Target, a WLM domain-containing protein from Triticinae: MEVGDLHKVWEIRALKRKPEEPAARALLNRVAKQVQPIMRRRKWRVKVLSEFSPKNPRLLGLNVNRGVEVKLRLRRDGRDLDFIPYEEVLDTMLHELAHNARGPHDAQFYKLWDELRKTELIL

Starting nanobody, numbered sequentially along the chain: QVQLVESGGGLVQAGGSLRLSCAASGFTISNANLYWYRQAPGKEREWVAAIISMVDALEYADSVKGRFTISRDNAKNTVYLQMNSLKPEDTAVYYCYVRGRGPYWGQGTQVTVSA

In silico complex, binder last:
Amino acid sequence: MEVGDLHKVWEIRALKRKPEEPAARALLNRVAKQVQPIMRRRKWRVKVLSEFSPKNPRLLGLNVNRGVEVKLRLRRDGRDLDFIPYEEVLDTMLHELAHNARGPHDAQFYKLWDELRKTELIL
Amino acid sequence: QVQLVESGGGLVQAGGSLRLSCAASGFTISNANLYWYRQAPGKEREWVAAIISMVDALEYADSVKGRFTISRDNAKNTVYLQMNSLKPEDTAVYYCYVRGRGPYWGQGTQVTVSA
Repeated sequence: MEVGDLHKVWEIRALKRKPEEPAARALLNRVAKQVQPIMRRRKWRVKVLSEFSPKNPRLLGLNVNRGVEVKLRLRRDGRDLDFIPYEEVLDTMLHELAHNARGPHDAQFYKLWDELRKTELIL
Repeated sequence: QVQLVESGGGLVQAGGSLRLSCAASGFTISNANLYWYRQAPGKEREWVAAIISMVDALEYADSVKGRFTISRDNAKNTVYLQMNSLKPEDTAVYYCYVRGRGPYWGQGTQVTVSA
């Protein structure tokens, strides 16, 4: 751990019980690398970035305690071998990072999320 | 029809090297996730190395990092595993695995590393 750089993803965890764990880990690592500059600029931290597979199919991501853990769905519900496209996973990550600054889904939240999208997604 | 054919296995003394090949037909490997697995007698099949094309990454199991290198030649539609500094515990049947429209496995190639 480098001294003085606290605004990053500190640990990656993929689900070990799922097939093709190396692909899930690579996807999480790529997301973490891509959002590093935003996190540094905005002074955001994520202690653990993890894969999850919640029973609720509409739940794509979760931010626990403003960055203690950010959880991302990486595989389509019920299809463990069908990875969600990178850009969609990245968009979910940007949504969860916005929760480091804004708890409720209000106008300020959506403005922040849109700003992150313009920076990181292809336009 | 997808077909994977591994080759390059054999008997080698500890400290030696081998290069495994996996020739693919029936699909193009350039956009696929490509894996090598191995299975020692009496053990479960274990992952060794991968090319994760969707994010352009190479991944290795801890037991082989620094000794094995996965690569591909898109023109020959072939995946390689360069194995250096081989140890007796690397003895196994090595399988090529491709995730495309379904799980596809090769027939395997035997690698035996003698002390």

All structures and binding changes described here were predicted by computation, and none was observed in an experiment.

## Step 1: I52L, A57L and R99Y

The CDR2 mutations I52L and A57L, together with R99Y in CDR3, were predicted to diminish binding. In the starting nanobody, I52 rested against the target's helical P22, A23 and A26, while A57 only grazed A26. R99 lay against the target's loop residues E20 and L81 and formed a salt bridge with E20, which an uncharged tyrosine cannot do. The variant could not be placed reliably, and no single mutation could be blamed. The starting design remained the current lead.

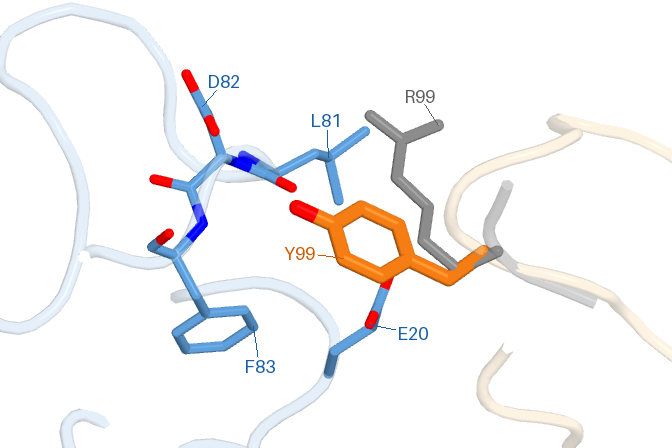
R99Y overlaid on the earlier pose near target E20, L81 and F83, with the old side chain gray, the new one orange and target residues blue. These views use one predicted model apiece and draw its polar contacts as dashes; the description keeps to bonds found in a majority of the models.

## Step 2: Y35F, I52M and V55T

Combining Y35F in CDR1 with I52M and V55T in CDR2 was expected to hurt badly. Y35F removed the hydroxyl available for the binder's hydrogen bond to target E20. I52M put a longer, flexible chain against the helix, and V55T introduced a polar group where valine had touched target A26, L27 and R30. Any of these might have contributed, but no dependable pose emerged, and all were dropped.

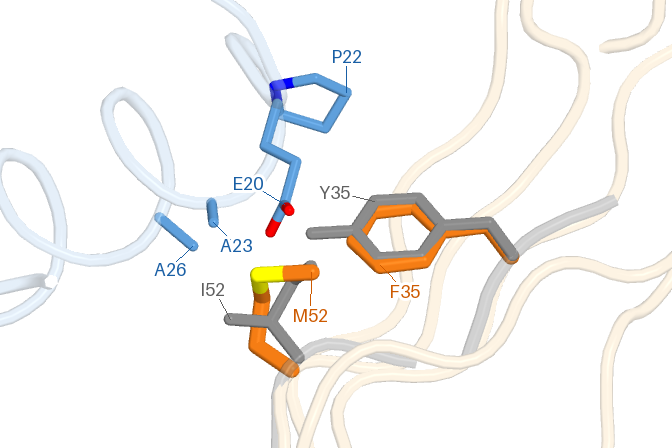
Y35F and I52M overlaid on the earlier pose, with target E20, P22, A23 and A26.

## Step 3: N33L

On its own, N33L in CDR1 was predicted to impair binding severely. The binder's asparagine had only brushed target E20 and A23, and the leucine variant had no trustworthy pose. Such light contacts did not explain the size of the loss, although leucine may have fitted poorly among the existing neighboring side chains. N33 stayed.

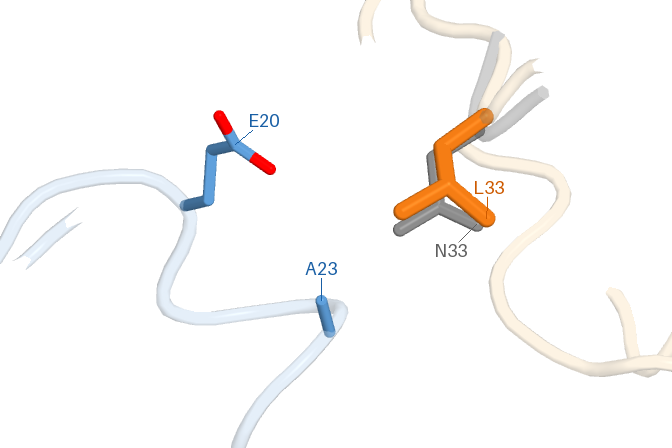
N33L overlaid on the earlier pose, beside target E20 and A23.

## Step 4: V55D

V55D in CDR2 was expected to hurt. Valine had covered target A26, L27 and R30, and the aspartate variant's placement was uncertain. A nearby arginine might seem to invite an acid, but this patch was largely nonpolar, and burying a carboxylate there probably cost more than any attraction returned. The current lead kept V55.

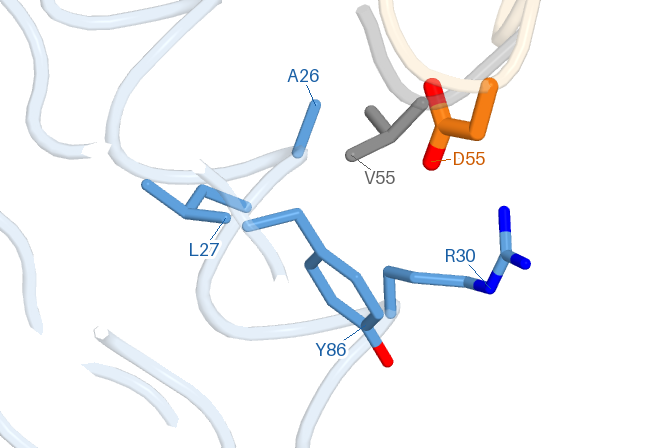
V55D overlaid on the earlier pose, with target A26, L27, R30 and Y86.

## Step 5: N33S, Y35Q and E59T

Predicted binding diminished with N33S and Y35Q in CDR1 plus E59T in CDR2. The binder's N33 and E59 had been marginal contacts, the latter just reaching target P22 and A26. Y35 had both leaned on target E20 and hydrogen-bonded to it, and glutamine offered polar groups without the broad ring. With three mutations and no reliable pose, the cause stayed open, and the set was discarded.

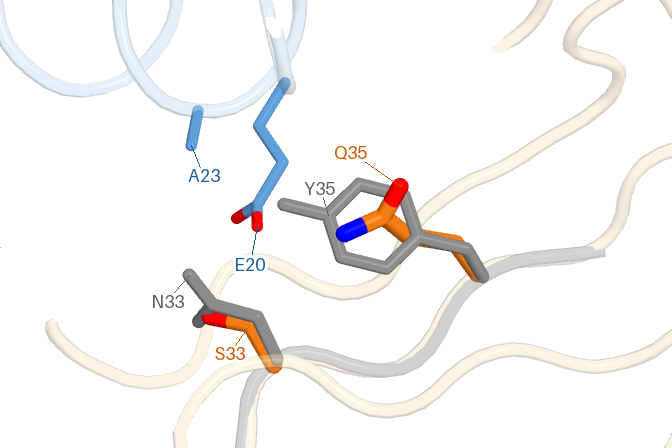
Y35Q and N33S overlaid on the earlier pose, near target E20 and A23.

## Step 6: I52D

I52D was predicted to leave binding about the same. The nanobody, however, adopted a different pose. Where isoleucine had met target P22, A23 and A26, aspartate now hydrogen-bonded to target H105. The similar outcome therefore did not show that the original nonpolar patch accepted a charge. The current lead was unchanged.

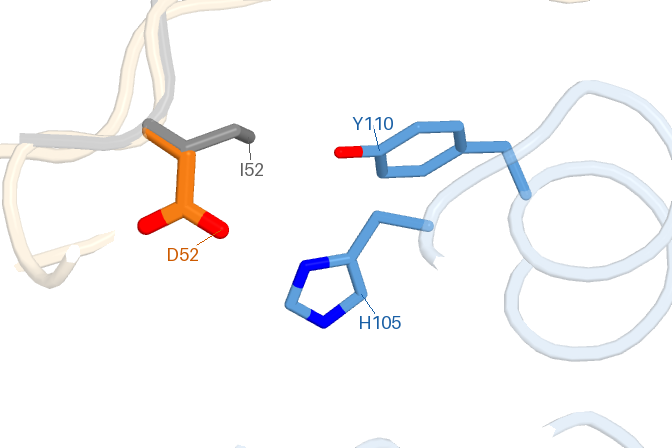
I52D with the old binder overlaid on the new pose, near target H105 and Y110.

## Step 7: G102E

G102E in CDR3 was predicted to boost binding. Neither glycine nor glutamate made a lasting contact with the target, so the contacts did not explain the gain. Replacing a flexible glycine may have steadied the loop, or the added charge may have acted at a distance. This variant became the current lead.

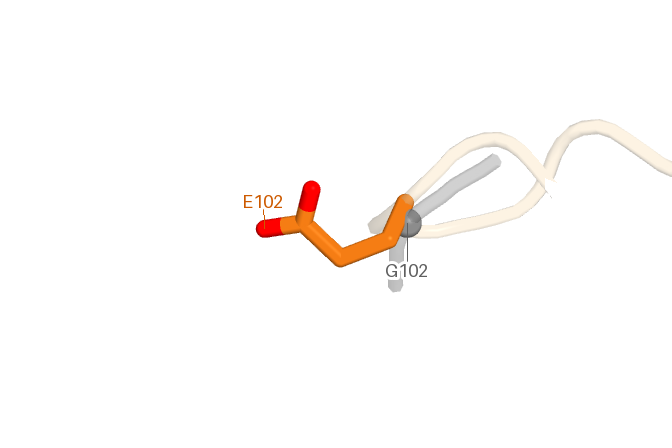
G102E, with no target residue close enough to be drawn.

## Step 8: R99K

The conservative CDR3 mutation R99K was expected to help. Like arginine, lysine lay against target E20 and L81 and hydrogen-bonded to the L81 backbone, although the salt bridge to E20 was absent from this model. Elsewhere, the binder's E59 gained contact with target P22. Lysine's smaller charged tip may have fitted between the target's loop residues more comfortably. K99 joined E102 in the current lead.

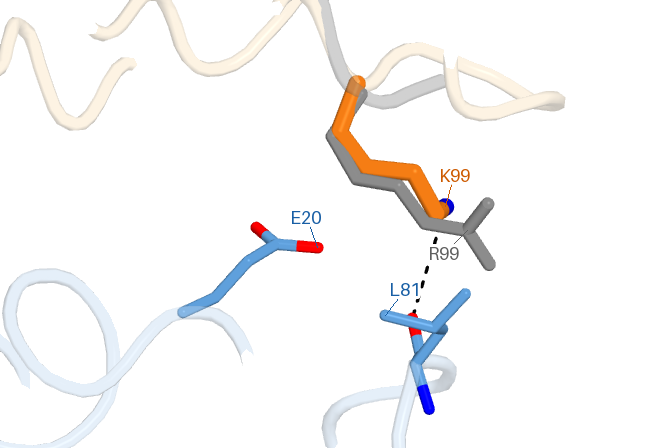
R99K beside target E20 and L81.

## Step 9: I52W

I52W was predicted to diminish binding sharply. Isoleucine had fitted against target P22, A23 and A26, whereas the tryptophan variant found no convincing pose. Those small residues keep the helix backbone close to the binder, probably leaving too little room for a double ring. The mutation was rejected.

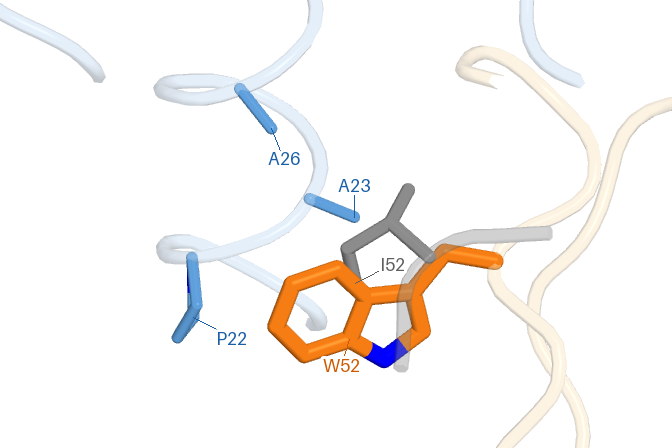
I52W facing target P22, A23 and A26.

## Step 10: N33Y

A large drop in binding was predicted for N33Y. In the current lead, the binder's N33 hydrogen-bonded to target E20. Tyrosine can also donate a hydrogen bond, but from the end of a much longer, rigid side chain, and the variant could not be positioned with confidence. As with leucine, added bulk may have been hard to accommodate in these surroundings. N33 was retained.

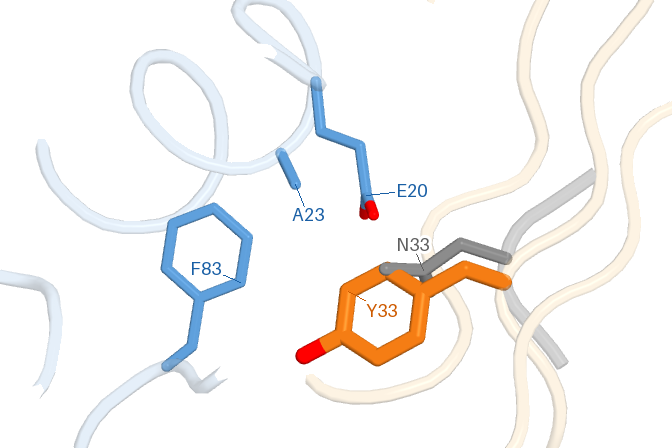
N33Y near target E20, A23 and F83.

## Step 11: E59M

With E59M in CDR2, binding was predicted to improve. Glutamate had touched target P22 and A26, while methionine touched only A26. The gain thus seemed to reflect better chemistry, with an uncharged, flexible chain replacing a carboxylate beside a nonpolar stretch of helix. M59 was carried into the current lead.

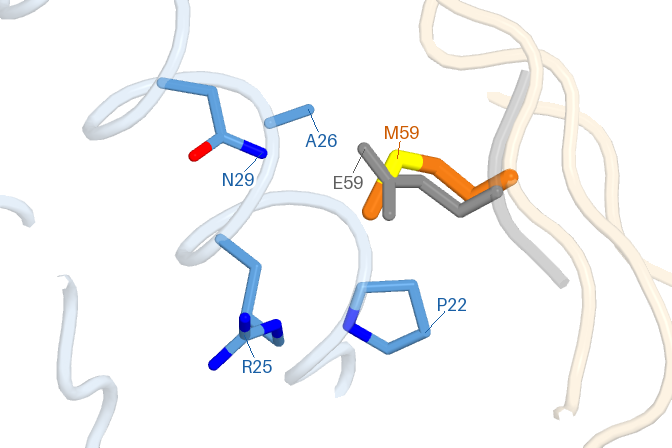
E59M with target P22, R25, A26 and N29.

## Step 12: N33L

Tried again on the updated lead, N33L was still expected to hurt greatly. Leucine only skimmed target E20 and A23, as asparagine did in this comparison. The binder's M54 gained contact with target A23 and its M59 with P22, but Y35 lost its hydrogen bond to target E20 and V55 lost touch with L27. Leucine seemed to disturb the surrounding fit while adding little itself, and it was not kept.

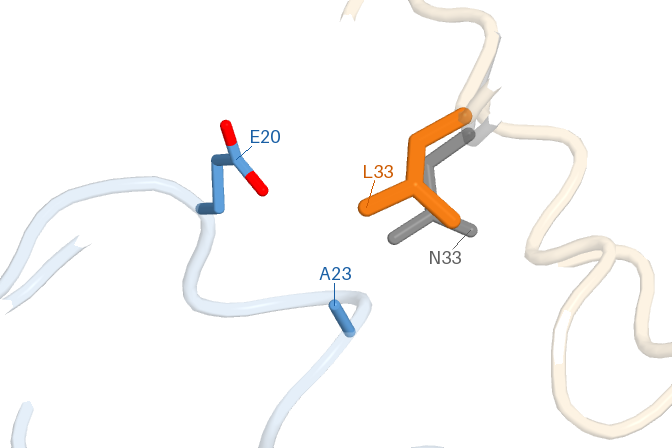
N33L beside target E20 and A23.

## Step 13: V55E, K99L and P103G

V55E in CDR2, with K99L and P103G in CDR3, was predicted to impair binding heavily. V55E placed an acid where valine had met target A26, L27, R30 and Y86. K99L removed the amine that could hydrogen-bond to the target's L81 backbone, and P103G removed a rigid ring that had rested on L81. No credible pose remained, and the effects could not be separated. The current lead stood.

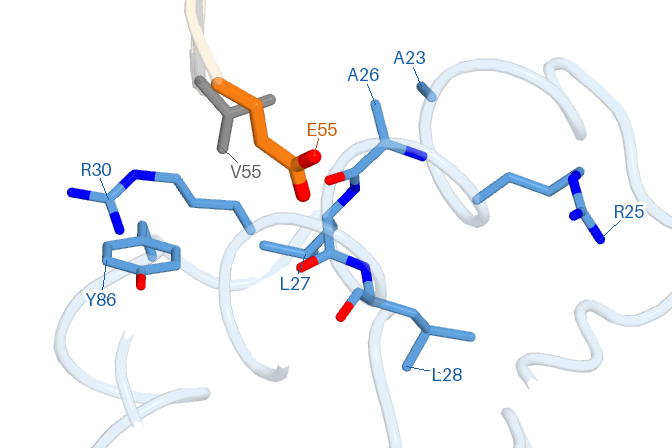
V55E overlaid on the earlier pose, with target residues including A26, L27, R30 and Y86.

## Step 14: I52V

Trimming CDR2 with I52V made little difference to predicted binding. Valine kept the contacts with target A23 and A26 but no longer reached P22, while the binder's M59 picked up target R25. Isoleucine's extra carbon thus appeared dispensable. With no clear gain, the current lead kept I52.

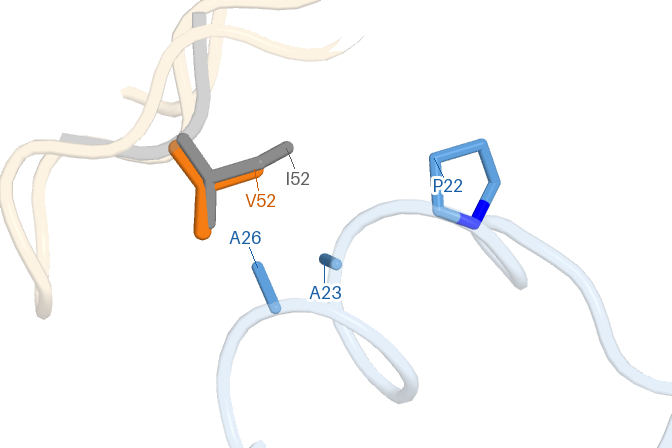
I52V against target P22, A23 and A26.

## Step 15: K99R

The reversion K99R was predicted to diminish binding. Arginine preserved lysine's contacts with target E20 and L81, including the backbone hydrogen bond, and added a salt bridge to E20. The contacts therefore did not account for the loss, but the result agreed with step 8: an extra salt bridge did not guarantee a better design. K99 stayed.

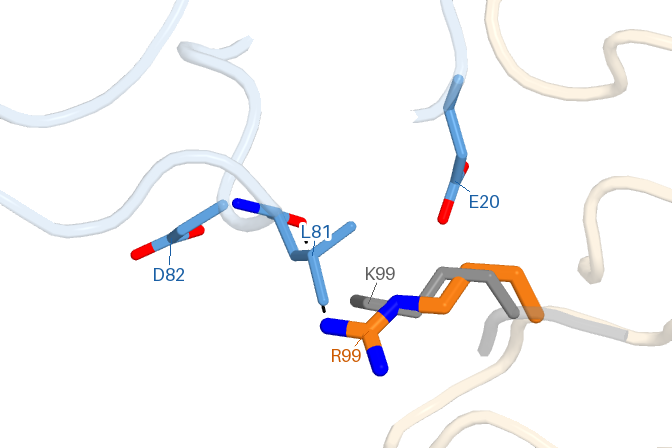
K99R with target E20, L81 and D82.

## Step 16: N33L, Y35I and I52V

Together, N33L and Y35I in CDR1 and I52V in CDR2 were predicted to boost binding. L33 now sat firmly against target E20 and A23. I35 gave up tyrosine's hydrogen bond to E20 but still touched E20 and P22, while V52 retained A23 and A26. The binder's A50 gained contact with target P22, and framework W47 met and hydrogen-bonded to target E21, although V55 lost target Y86.

Alone, N33L had twice been strongly unfavorable and I52V roughly neutral. Smaller side chains at binder positions 35 and 52 may have made room for leucine and let the helix settle differently. Y35I was never tested alone, so the credit belonged to the combination, which became the current lead.

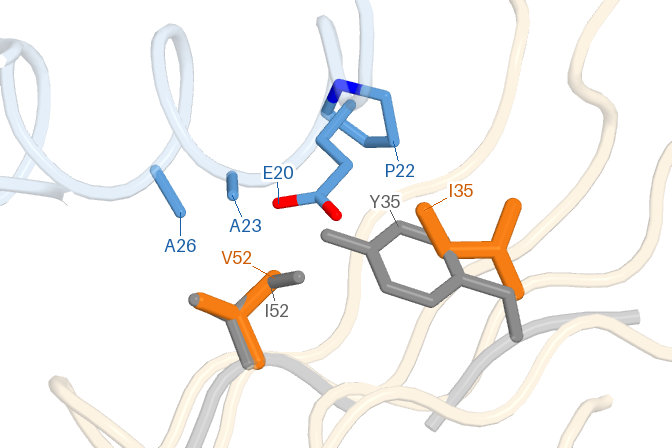
I52V and Y35I with target E20, P22, A23 and A26.

## Step 17: I35R, Y97F and P103E

I35R in CDR1, joined by Y97F and P103E in CDR3, was expected to hurt substantially. I35R put a long, charged chain where isoleucine had fitted against target E20 and P22. Y97F removed the hydroxyl that hydrogen-bonded to E20, and P103E replaced the proline beside target L81 with an acid. The pose became unreliable, with no single cause identifiable, and none of the three was kept.

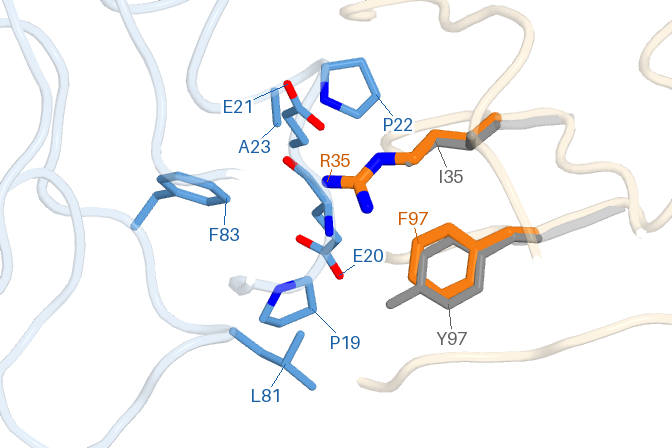
I35R and Y97F overlaid on the earlier pose, with target residues including E20, P22 and L81.

## Step 18: V52L

V52L was predicted to impair binding markedly. Valine had nestled against target A23 and A26, but the leucine variant had no well-defined placement. Isoleucine, with the same mass as leucine, had been tolerated in earlier leads, suggesting that shape mattered. Valine and isoleucine branch next to the backbone, whereas leucine branches farther out, where it may have crowded the helix. V52 was retained.

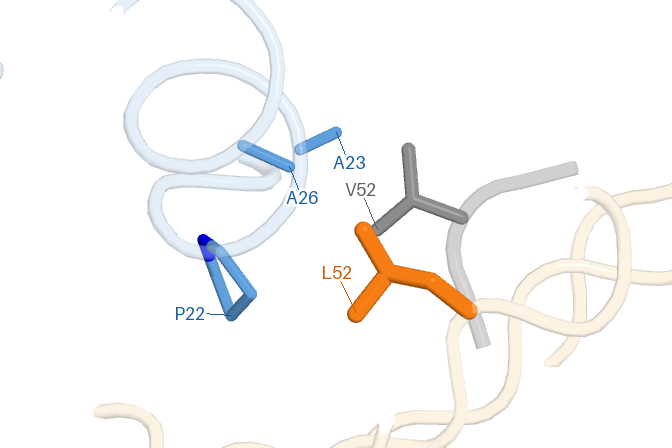
V52L facing target P22, A23 and A26.

## What the predictions favor

The best design came from step 16 and carried N33L, Y35I, I52V, E59M, R99K and G102E. It had a confidently modelled interface and was predicted to bind far better than the starting nanobody.

Its sequence: QVQLVESGGGLVQAGGSLRLSCAASGFTISNALLIWYRQAPGKEREWVAAIVSMVDALMYADSVKGRFTISRDNAKNTVYLQMNSLKPEDTAVYYCYVKGREPYWGQGTQVTVSA

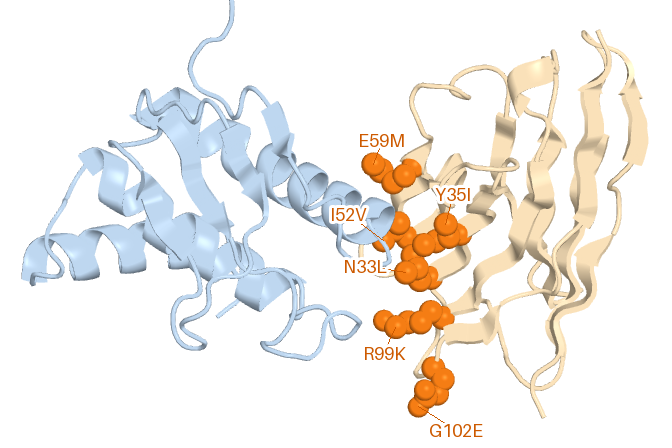
The whole final complex, with the target pale blue, the binder pale orange and side chains that differ from the start as orange spheres.

The predictions favored a close-fitting, mostly nonpolar surface along the target's helix. Binder L33, I35, W47, A50 and V52 covered the area around target P22 and A23, with W47 also hydrogen-bonding to E21. Binder M59 spanned target P22, R25 and A26, V55 met A26 and R30, and M54 reached L27 and F83. Position 52 suited valine or isoleucine, while leucine at 33 was favored only alongside I35 and V52.

At the target's loops, the predictions favored polar partners. Binder Y97 hydrogen-bonded to target E20, and K99, preferred over arginine, bonded to the L81 backbone and formed a salt bridge with E20 in the final model. Binder P103 rested against L81, and glutamate was preferred to glycine at 102 despite making no steady contact.

The choices to avoid, by these predictions, were leucine or tryptophan at binder position 52, an acid at 55, and leucine or tyrosine at 33 while its original neighbors remained in place.